Fitting a small helical binder to a CARDB domain

A tyrosine lies among the charged side chains on the strands of the CARDB domain-containing protein from Calidithermus, offering a partner both a ring to rest against and a hydroxyl for hydrogen bonding. This surface is the target for a minibinder of 82 residues.

The target sequence: MRKWLWLSLVVTNDFTMTCTPGAFSVPKGGQATLTVTVENLKGQVAKVQLKFESGTVGVDGSPLTQVVEGAGSAQFVISVKSGITDNKPFFYIYGRGMNSENRTSGMPQKDCRVQWSY

The starting binder: MNAAEELIATELGYMEKSPPSDSQLPAILKHFMRIVRETPDGDLSPEMLAKVGDTLAKVAKNPKLAAEFYRRLVEVVRRAAQ

Predicted starting complex, target first:
């Protein structure tokens, strides 16, 4: 009893973030939807702030920022300009854990790097 | 290894497997700097910082960006220590 009570007082803040589909691409001049799933929230992590960050001129994403409260999914619409010149475009989805009061101190960070070829 | 160092190590692995174009390198620098800013204690190890610079110089073939990374990182760490 007392041993696992002590273990319950030492809980690491964490979450998992998965971006789907794994084989993601966007045609030039088109758009596609990326789904971001947040699961396995641990410790004081109550929410995850997600941000789109382009790695390539001509690749855009919307919305730029959104929050998943608890475990759940969110979607980003990724657009590619018809005039894109890079043959291996990429972008990031950045996730930052927050407590219920939107504080980030001591909270985990995750990302997905999504890349394809033309 | 802390969460910021894990994210940086992951990106270094991507750069080694699929070297970015010159036009993509500013976005990678921005990504590294975002990770550092979102980790306010600035506790990246000297070995990891050196590895980022070496990868930018050698794998991405961009020693100017490596130097810019070091200058920006020093400023962020200095401000965090104040």
């Amino acid at each position: 009893m007392r041993k696992w009570l002590w273990l319950s007082l030492v809980v690491t803040n964490d979450f998992t973030m998965t971006c789907t589909p794994g084989a993601f691409s966007v045609p030039k001049g088109g758009q596609a939807t990326l789904t971001v799933t947040v699961e396995n929230l641990k410790g004081q992590v109550a929410k995850v702030q997600l941000k789109f960050e382009s790695g390539t001129v001509g690749v855009d994403g919307s919305p730029l920022t959104q929050v998943v409260e608890g475990a759940g999914s969110a979607q980003f619409v990724i657009s590619v300009k018809s005039g894109i010149t890079d043959n291996k475009p990429f972008f990031y989805i950045y996730g930052r854990g927050m407590n219920s009061e939107n504080r980030t101190s001591g909270m985990p960070q995750k990302d997905c790097r999504v890349q394809w070829s033309y | 290894m802390n969460a910021a160092e894990e994210l940086i190590a992951t990106e270094l692995g991507y750069m080694e497997k699929s070297p970015p174009s010159d036009s993509q390198l500013p976005a990678i620098l921005k990504h590294f700097m975002r990770i550092v800013r979102e980790t306010p204690d600035g506790d990246l190890s000297p070995e990891m910082l050196a590895k980022v610079g070496d990868t930018l110089a050698k794998v991405a073939k961009n020693p100017k960006l490596a130097a810019e990374f070091y200058r920006r990182l020093v400023e962020v760490v200095r401000r965090a220590a104040q």

All structures here are computed, and every change in binding is a prediction rather than a measurement.

The tyrosine is the target's Y92, and the binder's first and second helices both touch it. The interface extends toward the target's F90 and D86 in one direction and its R96 and Q109 in the other. Each variant is made from the baseline, meaning the best design so far, and is carried forward only if it does better.

What happens with L to Y at position 7 and I to K at position 28? L7, in the first helix, rests against the target's Q109 and K110, while I28, in the second, lies on its F90. The pair is predicted to impair binding severely, and the binder cannot be placed reliably. A charge against the F90 ring is a plausible cause, though either substitution could be responsible.

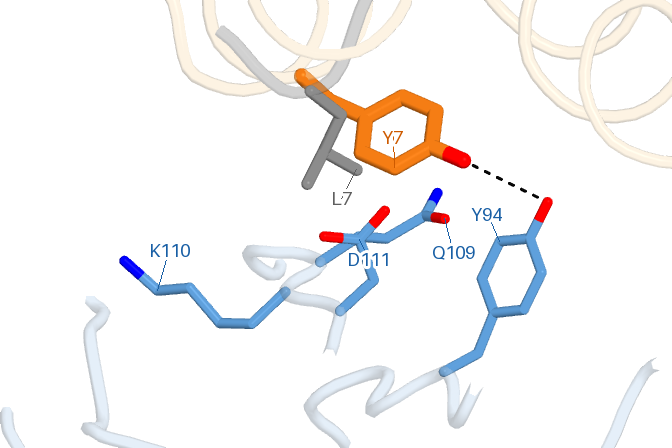
L to Y at position 7 beside the target's Q109, K110 and D111, with the old side chain gray, the new one orange and target residues blue. The close-ups each come from a single predicted structure, whose polar contacts are dashed; the text goes by what most predictions agree on, which may be fewer bonds.

How about Q to E at position 24 with I to L at position 35, both in the second helix? Q24 hydrogen bonds to the target's T56 and K88 backbone and nestles against D86 and F90, whereas I35 only grazes Q109. Predicted binding is greatly impaired, with no dependable pose. Glutamate cannot donate hydrogen bonds as glutamine does, and D86 may repel it.

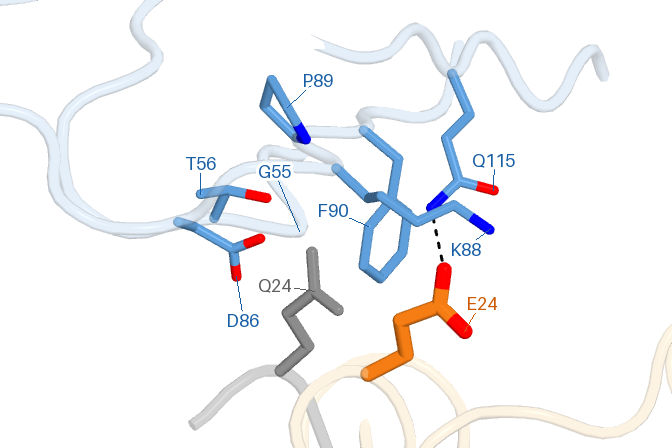
Q to E at position 24 among the target's T56, D86, K88 and F90.

What does T to R at position 10 do? This first-helix threonine has no lasting contact with the target. The substitution is predicted to improve binding, and R10 enters the baseline. It forms a salt bridge with the target's D111, probably because the long, positive side chain spans a gap that threonine cannot.

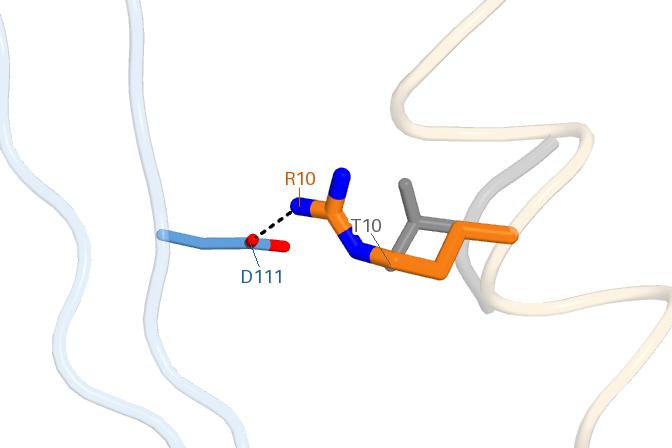
T to R at position 10 with the target's D111.

What comes of Y to R at position 14, Q to E at position 24 and H to R at position 31? Y14 leans on the target's R113, Q24 bonds to T56 and K88, and H31 hydrogen bonds to E53 and D111 while touching Y92. Together they are predicted to impair binding sharply. No credible complex emerges, and the three effects cannot be separated.

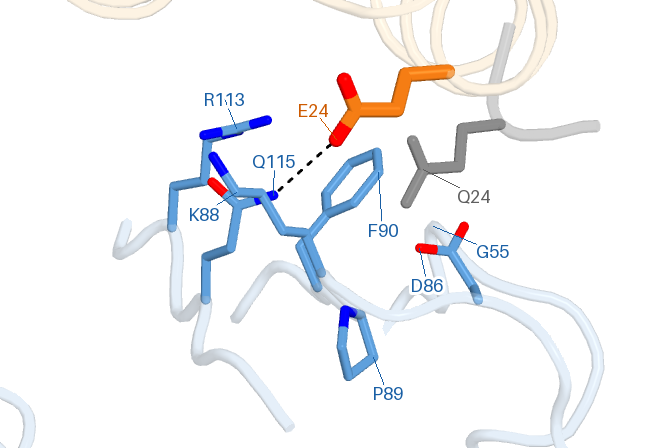
Q to E at position 24 near the target's D86, K88 and F90.

How does the binder respond to R to E at position 10 and H to L at position 31? Both old residues engage the target's D111, and H31 also reaches E53 and Y92. This variant is predicted to impair binding. E10 finds no stable partner, and L31 keeps only the Y92 contact, although the binder's K30 picks up E53. The acidic patch seems to prefer positive charges and hydrogen bond donors.

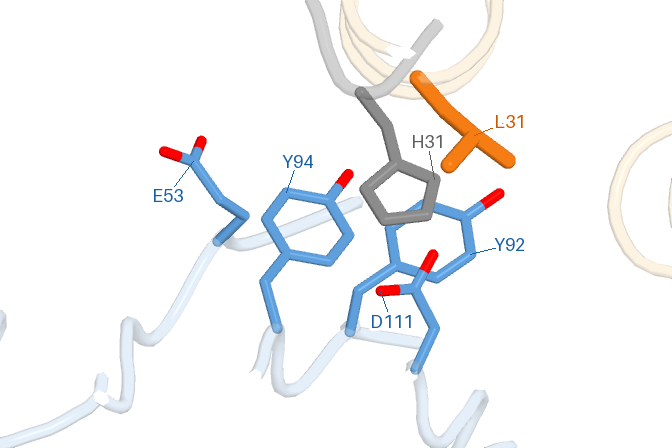
H to L at position 31 with the target's E53, Y92 and D111.

What about Q to Y at position 24 alone? The glutamine sits against the target's D86 and F90, bonded to T56 and K88. The substitution is predicted to impair binding heavily and leaves the pose uncertain. A bulky ring probably cannot reproduce the fit and hydrogen bonds of the slender amide.

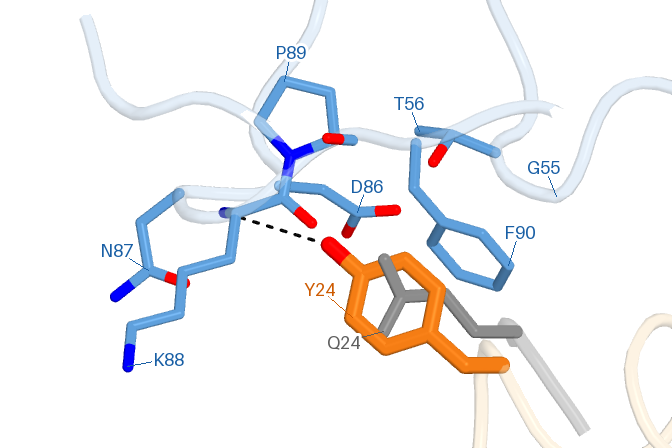
Q to Y at position 24 among the target's T56, D86, K88 and F90.

Where do I to F at position 28 and E to Q at position 38 lead? I28 touches the target's F90, while E38, at the end of the second helix, has a salt bridge and a backbone hydrogen bond to R96 and touches Q109. Predicted binding is impaired. F28 still meets F90, but Q38 merely rests on R96, and the binder's E11 loses its salt bridge to the target's R113. The missing charge pairs may explain the decline.

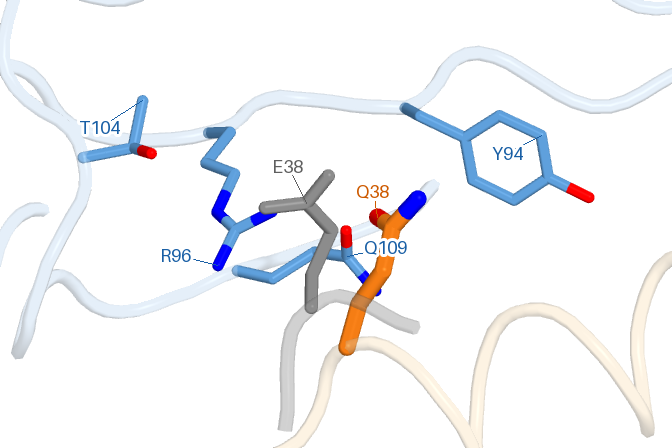
E to Q at position 38 beside the target's R96 and Q109.

What if Q to Y at position 24 accompanies E to I at position 38? Q24 bonds to the target's T56 and K88, and E38 to its R96. The combination is predicted to impair binding severely, with no settled placement. Y24 does this by itself, so little can be learned about I38.

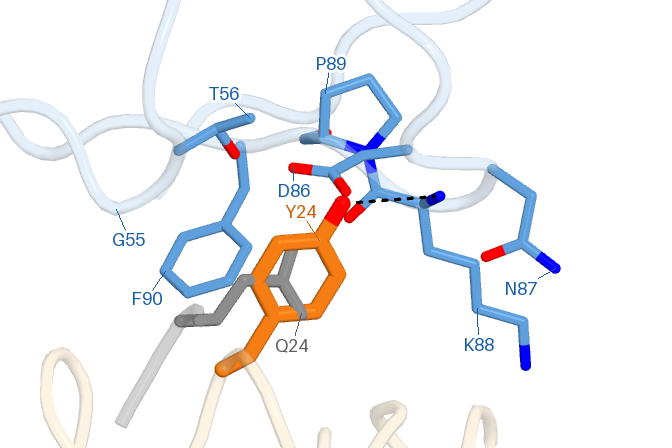
Q to Y at position 24 with the target's T56, D86 and F90.

What is the effect of L to T at position 7 and S to N at position 21? L7 contacts the target's Q109 and K110, and S21, in the loop between the first two helices, hydrogen bonds to D86. Modelled binding is strongly impaired. Without a trustworthy pose, the contacts cannot say why.

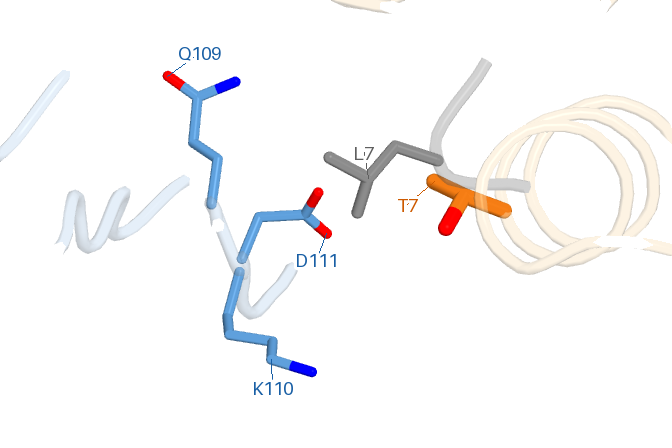
L to T at position 7 beside the target's Q109, K110 and D111.

How do E to Q at position 11 and Q to R at position 24 fare? E11 hydrogen bonds to the target's Y92 and pairs with R113, while Q24 bonds to T56 and K88. They are predicted to impair binding greatly, and the arrangement of the complex is unresolved. Neutralizing E11, crowding position 24, or both could be the cause.

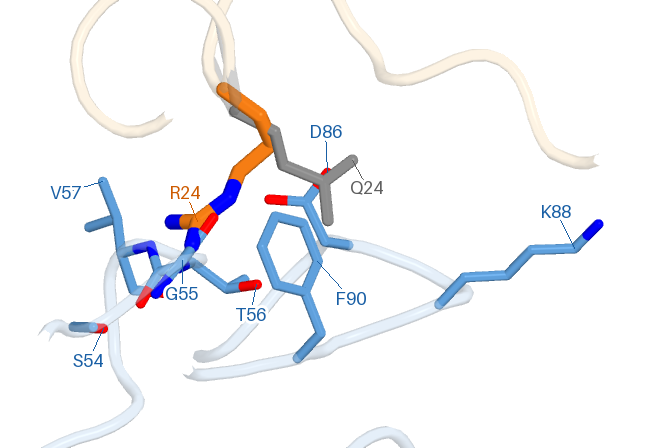
Q to R at position 24, laid onto the earlier design's pose, near the target's T56, D86 and F90.

What follows from L to F at position 7 and H to R at position 31? L7 lies on the target's Q109 and K110, and H31 links E53 and D111 beside Y92. The pair is predicted to improve binding, and both join the baseline. F7 extends its contact to D111, while R31 forms salt bridges with both acids and stays against Y92. Either could contribute.

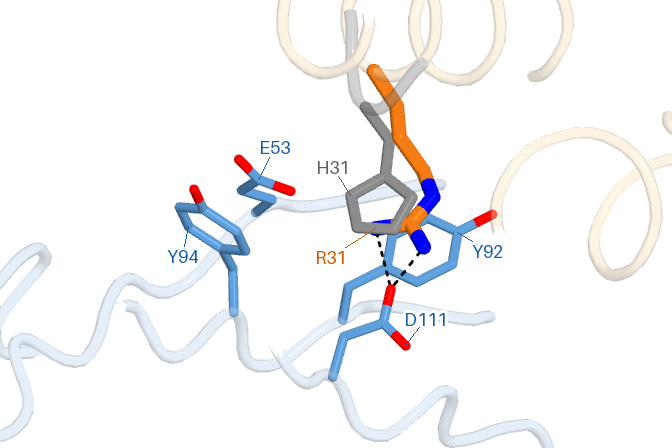
H to R at position 31 with the target's E53, Y92 and D111.

What about Q to E at position 24, T to D at position 39 and P to E at position 40? Q24 holds the target's T56 and K88. In the loop after the second helix, T39 hydrogen bonds to the target's Q109, and P40 brushes G106 and Q109. Predicted binding is severely impaired. No reliable pose appears, as in the earlier variants carrying E24, which makes it the likeliest cause.

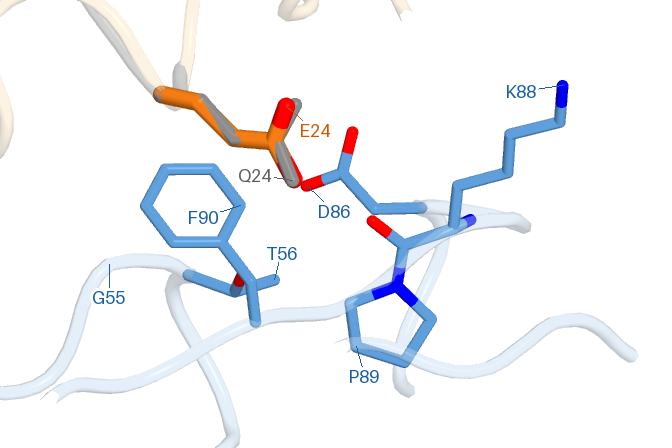
Q to E at position 24, laid onto the earlier design's pose, near the target's T56, D86 and K88.

What do Y to D at position 14 and E to Y at position 38 bring? Y14 rests on the target's R113, and the backbone of E38 bonds to R96. This variant is predicted to impair binding by a wide margin. D14 gains a salt bridge to R113, but Y38 only skims Y94 and Q109, and the binder's F7 slips off Q109 and K110. One new charge pair apparently cannot offset those losses.

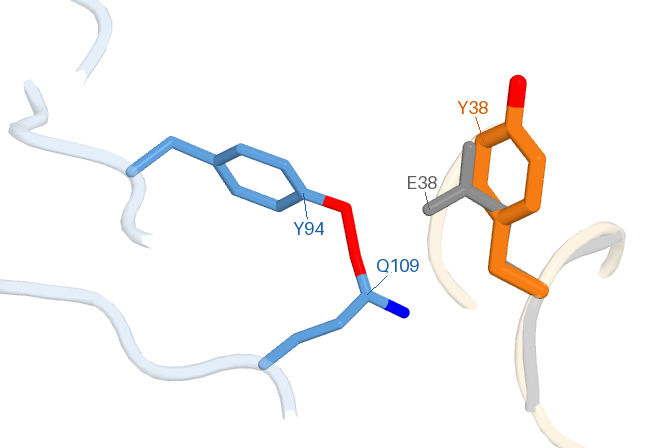
E to Y at position 38 near the target's Y94 and Q109, with the old binder laid onto the new pose.

What happens with F to T at position 7, S to Y at position 21 and R to F at position 34? F7 covers the target's Q109 through D111, S21 bonds to D86, and R34 pairs with E53 while lying against Y94. The trio is predicted to impair binding drastically, leaving no convincing pose. Three separate contact points change at once, so none can be singled out.

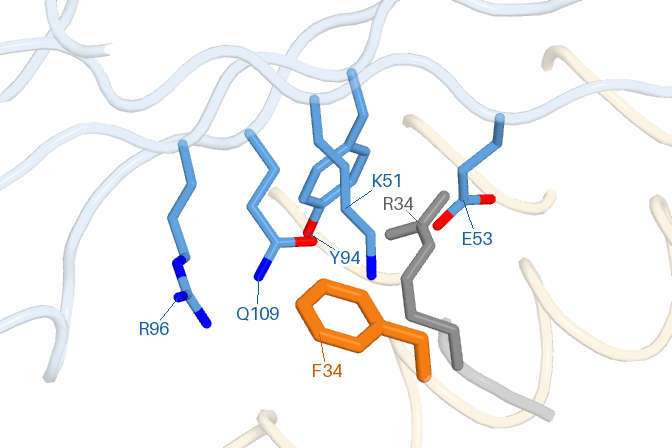
R to F at position 34 among the target's K51, E53 and Y94.

What does R to H at position 31 do on its own? R31 bridges the target's E53 and D111 and touches Y92. Predicted binding is essentially unchanged, and the baseline keeps arginine. Histidine still contacts Y92 and hydrogen bonds to D111. Both residues seem to suit this spot, suggesting that F7 supplied the earlier gain.

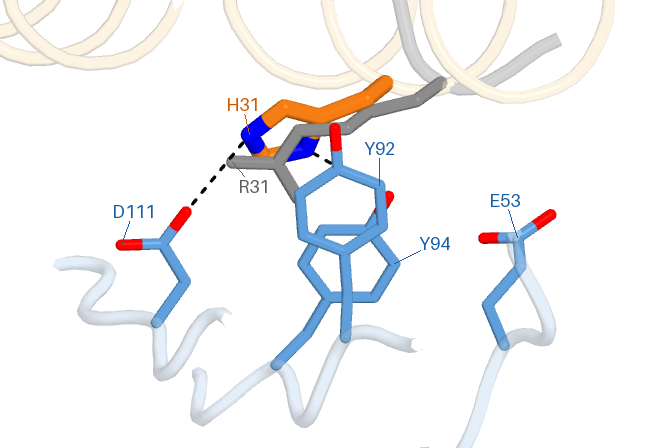
R to H at position 31 with the target's E53, Y92 and D111.

How about F to W at position 7 with E to D at position 11? F7 spans the target's Q109 through D111, and E11 engages Y92 and R113. The pair is predicted to impair binding greatly. W7 keeps the same partners and D11 still bonds to Y92, but the R113 salt bridge disappears, as do hydrogen bonds to the target's Q115, R96 and Q109. Aspartate may be too short, or tryptophan may shift the binder.

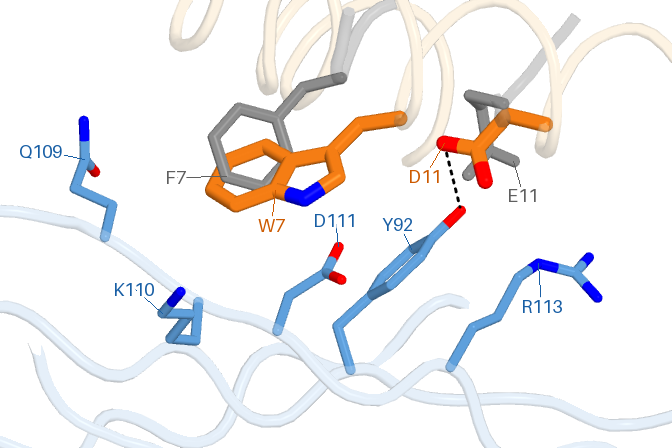
F to W at position 7 and E to D at position 11 with the target's Y92, Q109, D111 and R113.

Where do R to H at position 31, T to S at position 39 and P to E at position 40 lead? R31 pairs with the target's E53 and D111, T39 bonds to Q109, and P40 hardly reaches the surface. They are predicted to improve binding, and all three enter the baseline. H31 hydrogen bonds to both acids, S39 gives up the Q109 bond, and E40 bonds to the target's S105 and G106 backbone. Since H31 alone makes little difference, the gain probably comes from the loop, most plausibly E40.

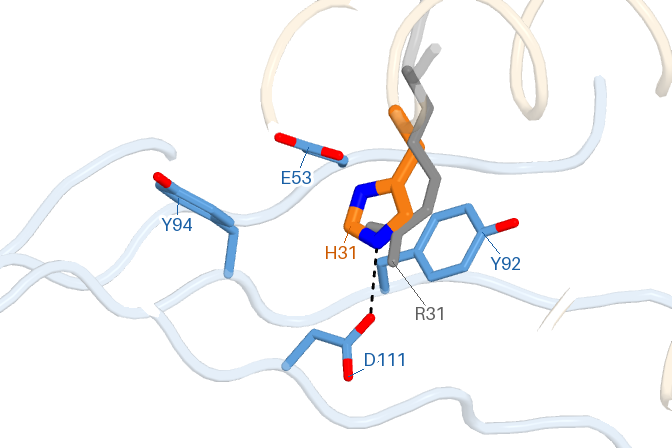
R to H at position 31 among the target's E53, Y92, Y94 and D111.

What comes of F to K at position 7, S to A at position 39 and E to P at position 40? F7 lies along the target's Q109 through D111, S39 grazes R96 and Q109, and E40 holds S105 and G106. Predicted binding is sharply impaired. K7 bonds to the Q109 backbone and pairs with D111, but A39 and P40 make no lasting contact, and H31 loses its bonds to both acids. Releasing the loop may be costly, and lysine may compete with H31 for D111.

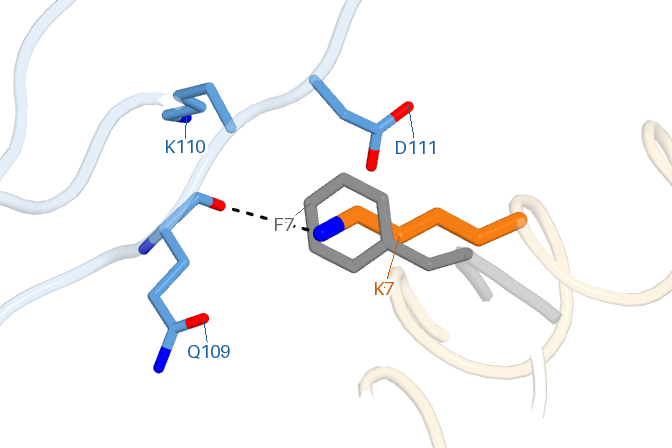
F to K at position 7 beside the target's Q109, K110 and D111.

What is the effect of F to L at position 7 and V to I at position 36? F7 touches the target's Q109, K110 and D111, while V36, in the second helix, has no steady target partner. The pair is predicted to improve binding, and both are kept. L7 touches only Q109 and I36 stays off the target, but R10 gains a bond to the D111 backbone and E38 settles against R96. A subtle repacking is possible, though the substituted residues' own contacts do not explain the gain.

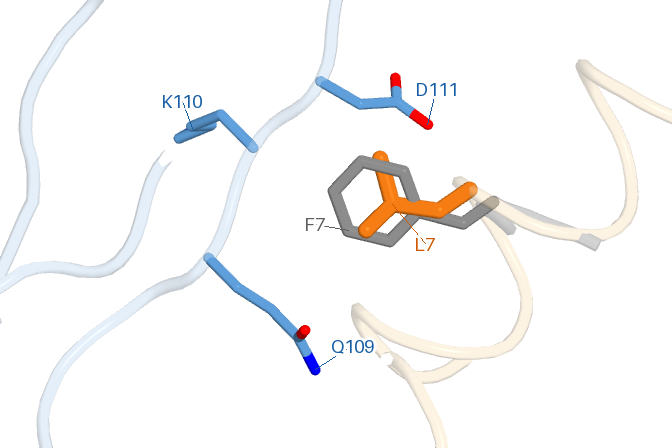
F to L at position 7 beside the target's Q109, K110 and D111.

That variant is the best overall, with a confidently modelled interface and predicted binding far better than at the start. Its net substitutions are T to R at position 10, V to I at position 36, T to S at position 39 and P to E at position 40.

The final binder: MNAAEELIARELGYMEKSPPSDSQLPAILKHFMRIIRESEDGDLSPEMLAKVGDTLAKVAKNPKLAAEFYRRLVEVVRRAAQ

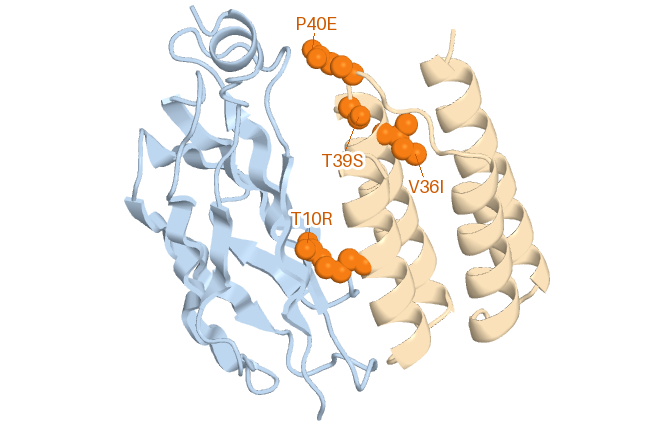
The final complex, with the target pale blue, the binder pale orange and side chains that differ from the start as orange spheres.

For this target, the predictions favor glutamine at binder position 24, bonded to the target's T56 and K88 backbone. Facing the target's acidic E53 and D111, they favor arginine at position 10 and histidine or arginine at position 31. Glutamates suit positions 11, 38 and 40, where they meet R113, R96 and the S105 loop respectively, and position 7 does best with leucine or phenylalanine. The best design also retains Y14, S21, I28 and R34, though these, like most positions, are only varied in combination.

The predictions argue most clearly against replacing Q24, since every variant that does so loses its defined pose. With less certainty, they discourage threonine or lysine at position 7, shortening or neutralizing the interface glutamates, and accepting a new salt bridge at the expense of the contacts already in place.